# Mutating a nanobody against an eL8-family protein

The target is the ribosomal protein eL8/eL30/eS12/Gadd45 domain-containing protein from Lactobacillaceae.

Target sequence: MKAQQQILQLLGIARRADKIVSGEAQVIRQLPQRKLKLVFLATDATPTAAKKINDKCQFYQVIVDQSFKRNELSQAIGMARSVVALTDEGFTRKILSLLKNNQENRSTRENGE

Starting nanobody (VHH), numbered sequentially along the chain: QVQLVESGGGLVQAGGSLRLSCTASGRSISTFTMAWFRQAPGKERDRVSAISLSGDDTWYHDSVKGRFTISRDNAKNTVYLQMNSLKPEDTAVYYCAAIGLSSGPLGYLIFYWGQGTQVTVSS

Computed backbone of the complex, before any changes:
Amino acid sequence: MKAQQQILQLLGIARRADKIVSGEAQVIRQLPQRKLKLVFLATDATPTAAKKINDKCQFYQVIVDQSFKRNELSQAIGMARSVVALTDEGFTRKILSLLKNNQENRSTRENGE
Amino acid sequence: QVQLVESGGGLVQAGGSLRLSCTASGRSISTFTMAWFRQAPGKERDRVSAISLSGDDTWYHDSVKGRFTISRDNAKNTVYLQMNSLKPEDTAVYYCAAIGLSSGPLGYLIFYWGQGTQVTVSS
């Protein structure tokens, strides 16, 4: 099973376990509470939404992933969303491991060093 | 690459004030969260204060709330830390940091650090 499929499946499980917050407004509202561990931002989010989410996550020092389109995130959690956040350390560690392996391989190949 | 240079540190008596400045070169600070950290001898580097890109959001460690004020002037590419009512426990090397996101799908936080400026508060 490819890492991206595993991540989307884990997001679905996390949603059913009540371990996500979704939607731009809700994620922005909850970022100051320091309970959001990882944010997913759809690659096709509007530039305004993307800037707002990236700026807030940068300030509150929360990692942002932009690996998935809106339709992929929406299908994974069963609701139409461009922004999804994890609140659980366990799901976050597993998903970050999958994301880091994928990004590390791409970064190594692109940099050549 | 962004380079950060702190200034304004020194020796001050307890109850006094200092204003730290951090001037960036290479890139505009308009795209960065700016922060001040400090490190006392034998301790880990601690976060003191942070300010968002727009300046609309600020954060302060509880030990400095009401005494320290962070501000930024993007036109001068500079961030400030006004330190009032200084205490001996504020003695530390103060570091400016610019905080950005890595390129690529997974946006890791990237910290760019200044060299630090010594603040010493005497009794």
């Amino acid at each position: 099973m490819k890492a991206q499929q595993q991540i989307l499946q884990l997001l679905g499980i996390a949603r059913r376990a009540d371990k996500i917050v979704s939607g731009e407004a809700q994620v922005i509202r909850q970022l100051p509470q320091r309970k959001l561990k990882l944010v997913f931002l759809a690659t096709d989010a509007t530039p305004t939404a993307a800037k707002k989410i990236n700026d807030k996550c940068q300030f509150y020092q929360v990692i942002v992933d932009q690996s998935f389109k809106r339709n992929e995130l929406s299908q994974a959690i069963g609701m139409a969303r461009s922004v999804v956040a994890l609140t659980d350390e366990g799901f976050t560690r597993k998903i970050l491991s999958l994301l880091k392996n994928n990004q590390e391989n791409r970064s190594t190949r692109e940099n050549g060093e | 690459q962004v380079q950060l240079v702190e200034s304004g540190g020194g020796l001050v008596q307890a109850g006094g004030s200092l204003r730290l400045s951090c001037t960036a070169s290479g890139r505009s600070i308009s795209t960065f969260t700016m922060a001040w950290f400090r490190q006392a001898p034998g301790k880990e580097r601690d976060r003191v204060s942070a300010i968002s890109l727009s300046g609309d959001d600020t954060w302060y460690h509880d030990s400095v709330k009401g005494r320290f004020t962070i501000s930024r002037d993007n036109a001068k590419n500079t961030v400030y830390l006004q330190m009032n009512s200084l205490k001996p426990e504020d003695t530390a090397v103060y570091y400016c940091a610019a905080i950005g996101l890595s390129s690529g799908p997974l946006g890791y936080l990237i910290f760019y650090w200044g060299q630090g400026t010594q603040v010493t508060v005497s009794s």

All structures and binding outcomes below were computed, and none was measured.

## 1. L106F

L106F, in the nanobody's CDR3, weakened predicted binding relative to the starting design, which remained the parent. The leucine had rested against target I63, D65, L96, L99 and K100, with a backbone hydrogen bond to Q103. The mutant could not be placed reliably, so a poor fit for the ring is only an inference.

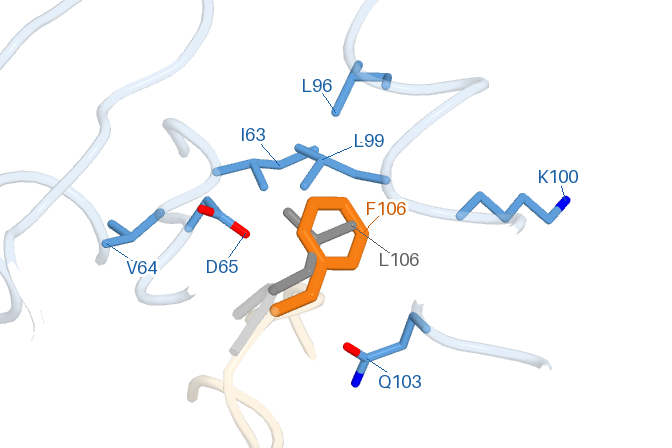
L106F, with the old side chain in gray, the new one in orange, and target residues including I63, L96 and L99 in blue. Here and below, any dashes link polar atoms that lie close in one sampled model; the description keeps to bonds found in a majority of the models.

## 2. L106G/G107L/F111S

The CDR3 combination L106G/G107L/F111S had a strongly negative predicted effect. In the parent, G107 made a backbone-to-backbone hydrogen bond with target V64, and F111 only grazed target Q61. Removing the L106 side chain plausibly hurt, but the mutant's placement was uncertain and the mutations cannot be judged separately.

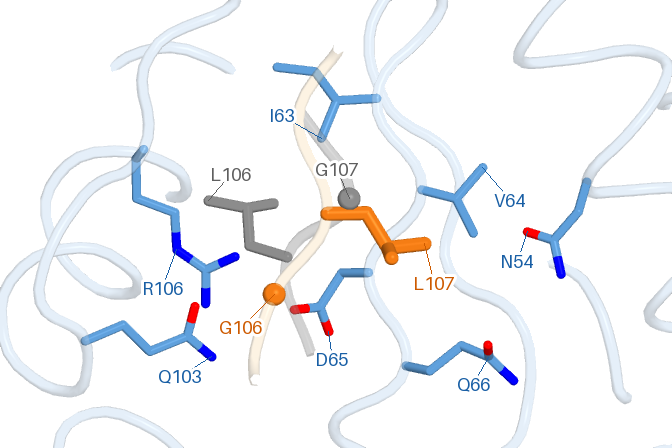
L106G/G107L near target I63, V64, D65 and Q66.

## 3. L106I

Predicted binding was essentially unchanged by L106I, and the parent kept its leucine. Isoleucine touched target L99 and Q103 instead of leucine's broader patch, suggesting that an aliphatic side chain of similar size could serve without reproducing every contact.

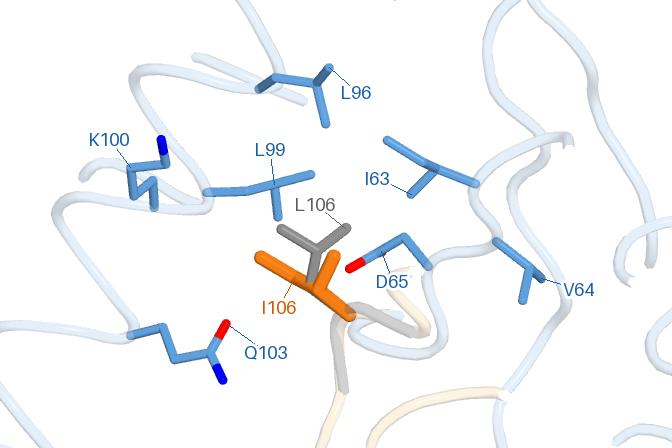
L106I beside target I63, L96, L99 and Q103.

## 4. L106Y

With L106Y, predicted binding was much weaker, and the mutation was dropped. No dependable model showed what replaced leucine's contacts. Together with L106F, the result suggests that this largely hydrophobic patch accommodates aromatic rings poorly.

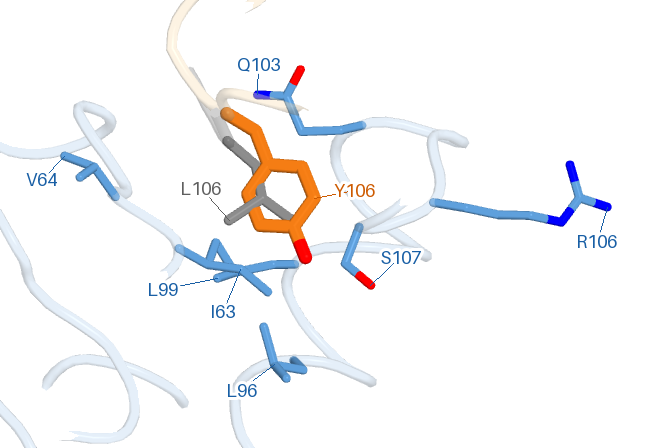
L106Y among target I63, L96, L99 and Q103.

## 5. T33I

T33I, in CDR1, had a large negative predicted effect and was discarded. Threonine had lain against target Q58 and F59, hydrogen-bonding to Q58 through both backbone and side chain. Isoleucine lacks the hydroxyl, a likely cause, although the mutant complex was too uncertain to confirm it.

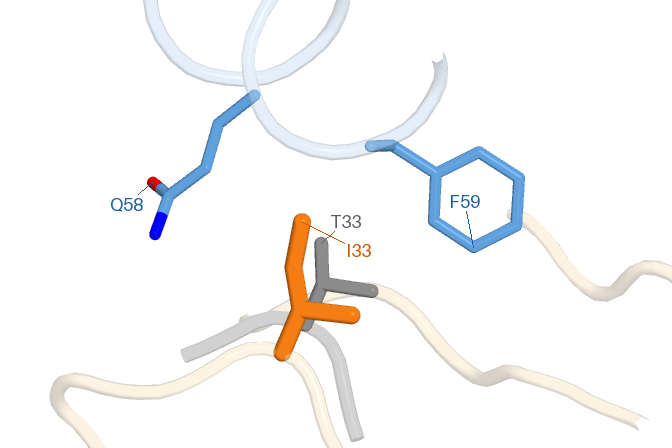
T33I with target Q58 and F59.

## 6. G107K

G107K, in CDR3, made predicted binding much stronger, and this design became the parent. Lysine preserved the backbone hydrogen bond to target V64 and added packing against V64 and Q66. Its long side chain probably covered surface that glycine left bare, outweighing the lost contacts of binder L106 with target L96 and binder Y108 with target I63.

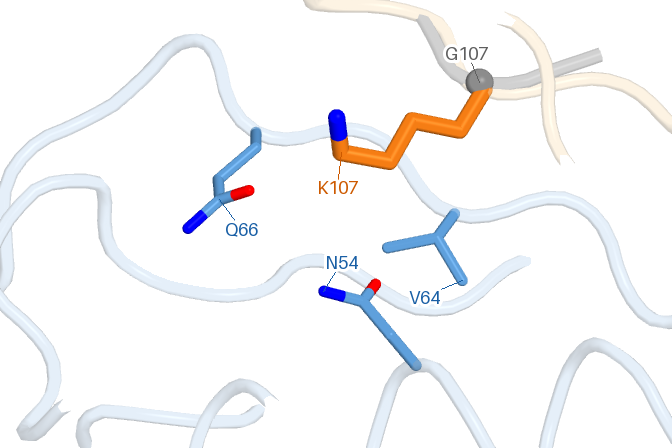
G107K near target N54, V64 and Q66.

## 7. L101F

The predicted effect of L101F, also in CDR3, was positive, so it joined G107K in the parent. Leucine had touched target N54 and Q58, whereas the ring also reached C57 and V64, apparently filling the site more completely. Binder K107 traded its packing against target Q66 for hydrogen bonds to N54 and Q66, and binder L106 regained target L96.

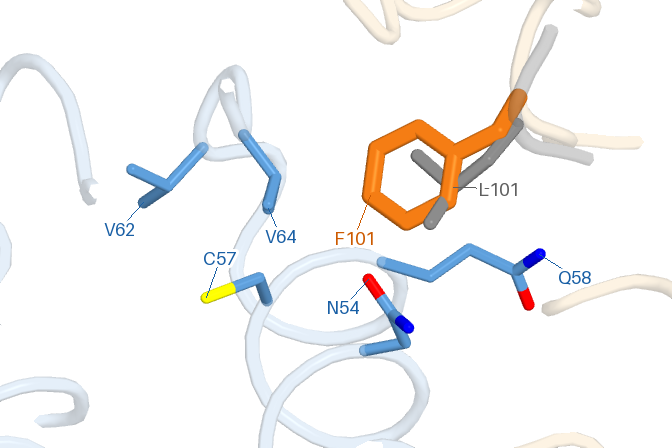
L101F beside target N54, C57, Q58 and V64.

## 8. L109W

L109W left predicted binding about where it was and was not adopted. Tryptophan extended this CDR3 position's contacts from target Q61 and V62 to I63. Losses elsewhere, including the hydrogen bond from binder K107 to target N54, may have offset the added surface.

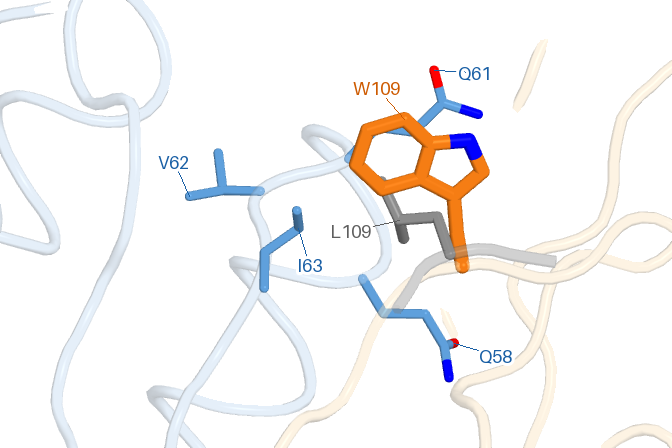
L109W with target Q61, V62 and I63.

## 9. S52G/S54E/Y108E

Predicted binding grew stronger with S52G/S54E/Y108E, and all three mutations entered the parent. In CDR2, G52 gave up most of serine's contact with target F59. Binder position 54, previously without a steady partner, formed a salt bridge to target K51, though close to the like-charged D55.

In CDR3, Y108 had packed against target I63 and K100 and hydrogen-bonded to K100, whereas E108 formed a salt bridge with that lysine. Charge pairing plausibly helped, but no single mutation can take the credit.

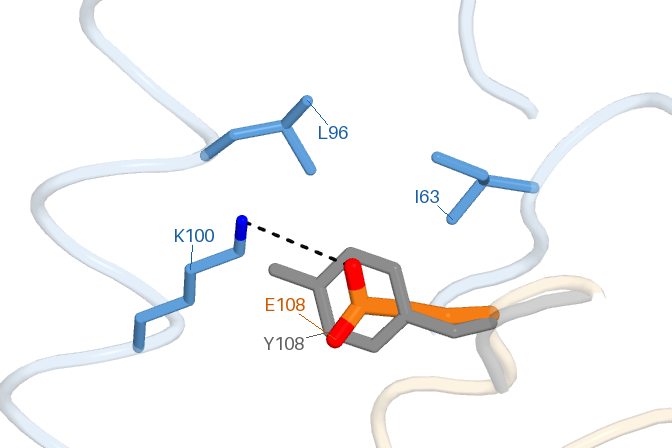
Y108E near target I63, L96 and K100.

## 10. F101L/P105K/E108Y

F101L/P105K/E108Y weakened predicted binding, so the parent stood. Binder L101 no longer reached target C57 or V64, Y108 forfeited the salt bridge to target K100, and K107 lost its hydrogen bonds to target N54 and Q66. Binder K105 retained proline's contacts but approached the target's positively charged R106. Any of these changes could have contributed.

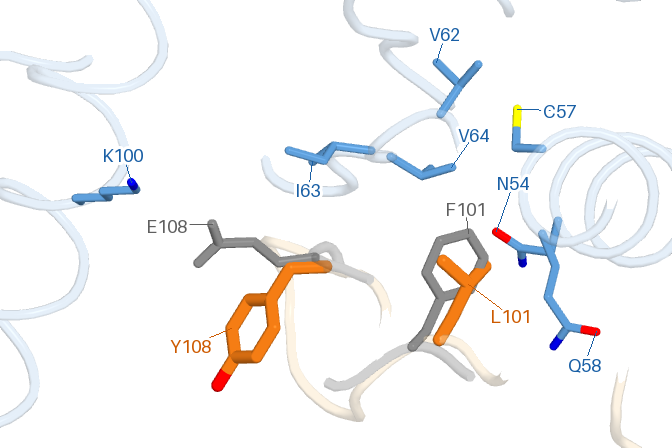
F101L/E108Y among target N54, C57, V64 and K100.

## 11. P105K

On its own, P105K was neutral in the prediction and was not kept. Like proline, lysine at this CDR3 position bonded backbone to backbone with target Q66 and touched S67, while also leaning on Q66. This points toward the two reversions as the source of design 10's decline.

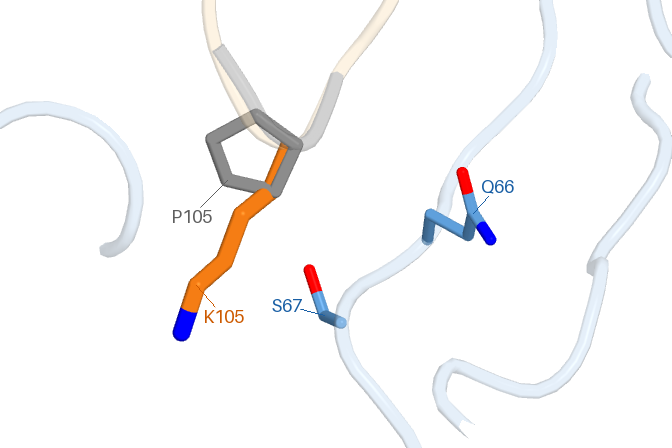
P105K with target Q66 and S67.

## 12. L106I

Repeated in the current parent, L106I again made little difference to predicted binding, and leucine stayed. Isoleucine held on to target L99 and K100 and added Q103, while leaving I63, D65 and L96. Aliphatic character again seemed to matter more than the exact partners.

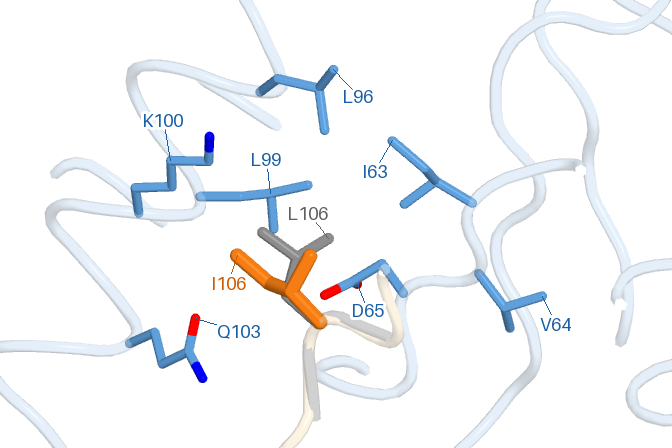
L106I near target L96, L99, K100 and Q103.

## 13. L109Q

Predicted binding held steady with L109Q, which was not carried forward. Glutamine lay against target Q61 as leucine had. Meanwhile, binder E108 picked up target I63, and binder K107 lost its bond to target N54. Position 109 appeared to tolerate both polar and bulky side chains.

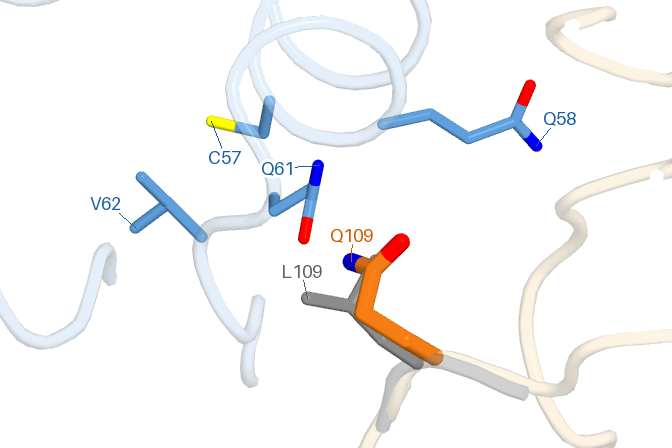
L109Q beside target Q58, Q61 and V62.

## 14. L106R

L106R had a negative predicted effect, leaving the parent in place. Arginine hydrogen-bonded to the backbone of target L96 and still touched L99 and K100, but lost leucine's packing against I63, D65 and L96. The salt bridge from binder E108 to target K100 also disappeared. A positive charge probably suits this nonpolar patch beside a lysine poorly.

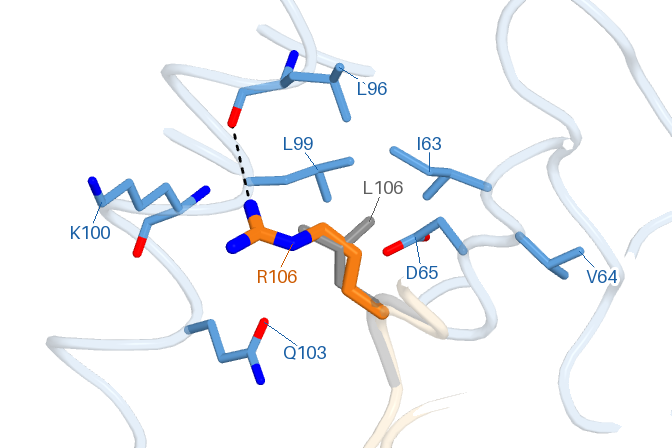
L106R among target I63, L96, L99 and K100.

## 15. T33N/F101Y/L109T

Predicted binding fell sharply with T33N/F101Y/L109T, and the design was set aside. Binder N33 still touched target F59 but lost threonine's hydrogen bonds to Q58. Binder Y101 bonded to the backbone of target N54 and Q58 while leaving C57 and V64, and binder T109 scarcely reached target Q61.

The backbone bond from binder T31 to target Q58 and the salt bridge from binder E54 to target K51 also vanished. Disruption around Q58 would agree with T33I, though these mutations were not tested separately.

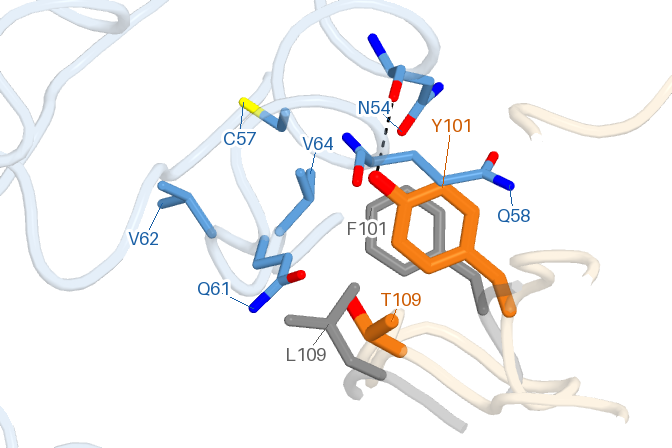
F101Y/L109T near target N54, Q58, Q61 and V64.

## 16. L53S/W59F/P105Q

L53S/W59F/P105Q had no appreciable predicted effect, and the parent was retained. In CDR2, S53 lost most of leucine's contact with target D55, while binder position 59 remained at the fringe of the interface. Binder Q105 preserved the backbone bond to target Q66 and packed against Q66 and S67, much as lysine had.

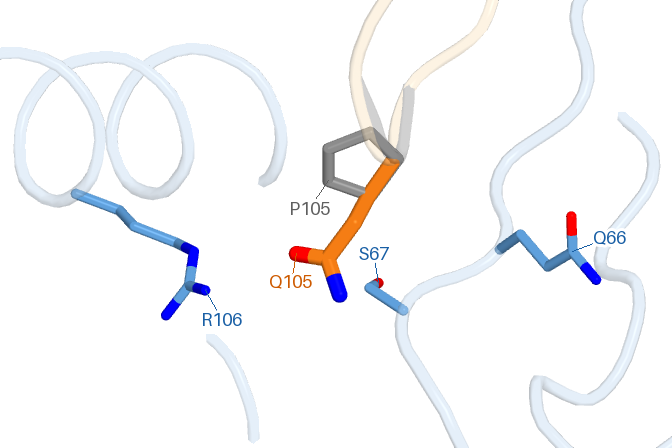
P105Q with target Q66, S67 and R106.

## 17. L106W

L106W made predicted binding much weaker and was rejected. Tryptophan kept most of leucine's packing partners, exchanging target K100 for Q103, but binder E108 lost its salt bridge to K100. The bulky ring may have disturbed that neighboring pair.

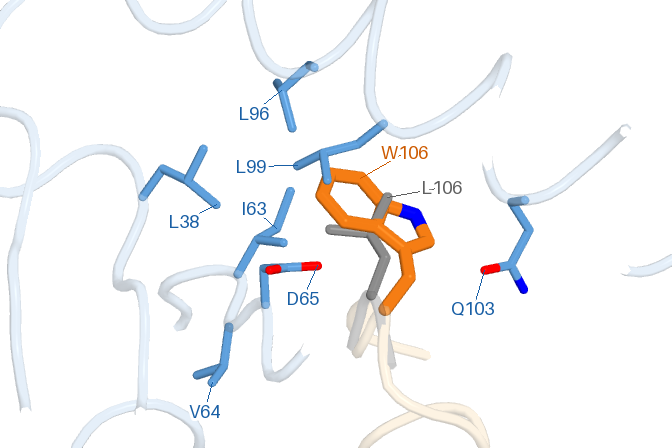
L106W among target I63, L96, L99 and Q103.

## The best design and what the predictions favor

Design 9 was best overall, carrying S52G/S54E/L101F/G107K/Y108E. Its predicted binding was much stronger than the starting nanobody's, and its interface was modelled with confidence.

Final sequence: QVQLVESGGGLVQAGGSLRLSCTASGRSISTFTMAWFRQAPGKERDRVSAIGLEGDDTWYHDSVKGRFTISRDNAKNTVYLQMNSLKPEDTAVYYCAAIGFSSGPLKELIFYWGQGTQVTVSS

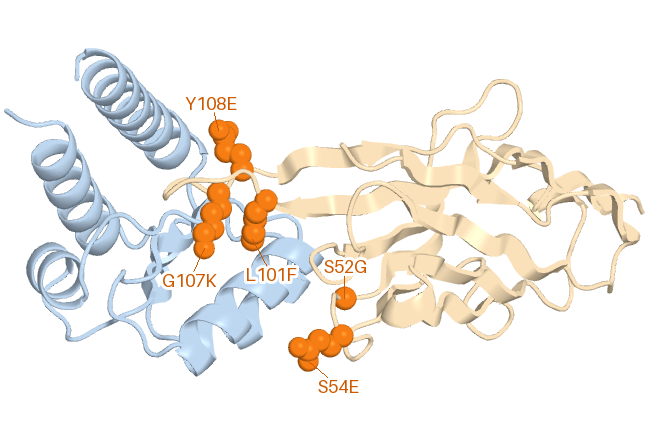
The final complex, with the target in pale blue, the binder in pale orange and the mutated side chains as orange spheres.

The predictions favor a CDR3 whose backbone pairs with target V64 and Q66, supported by lysine at binder position 107, phenylalanine at 101, and leucine or isoleucine at 106. In CDR1, they favor T33, hydrogen-bonded to target Q58. Glutamates at binder positions 54 and 108 complement target K51 and K100, although their benefit appeared only in combination with each other and S52G.

Binder positions 105 and 109 looked permissive, with no single mutation offering a gain. The changes to avoid, according to the predictions, are aromatic residues or arginine at binder position 106, and replacements of T33 that sacrifice its hydrogen bonding to target Q58.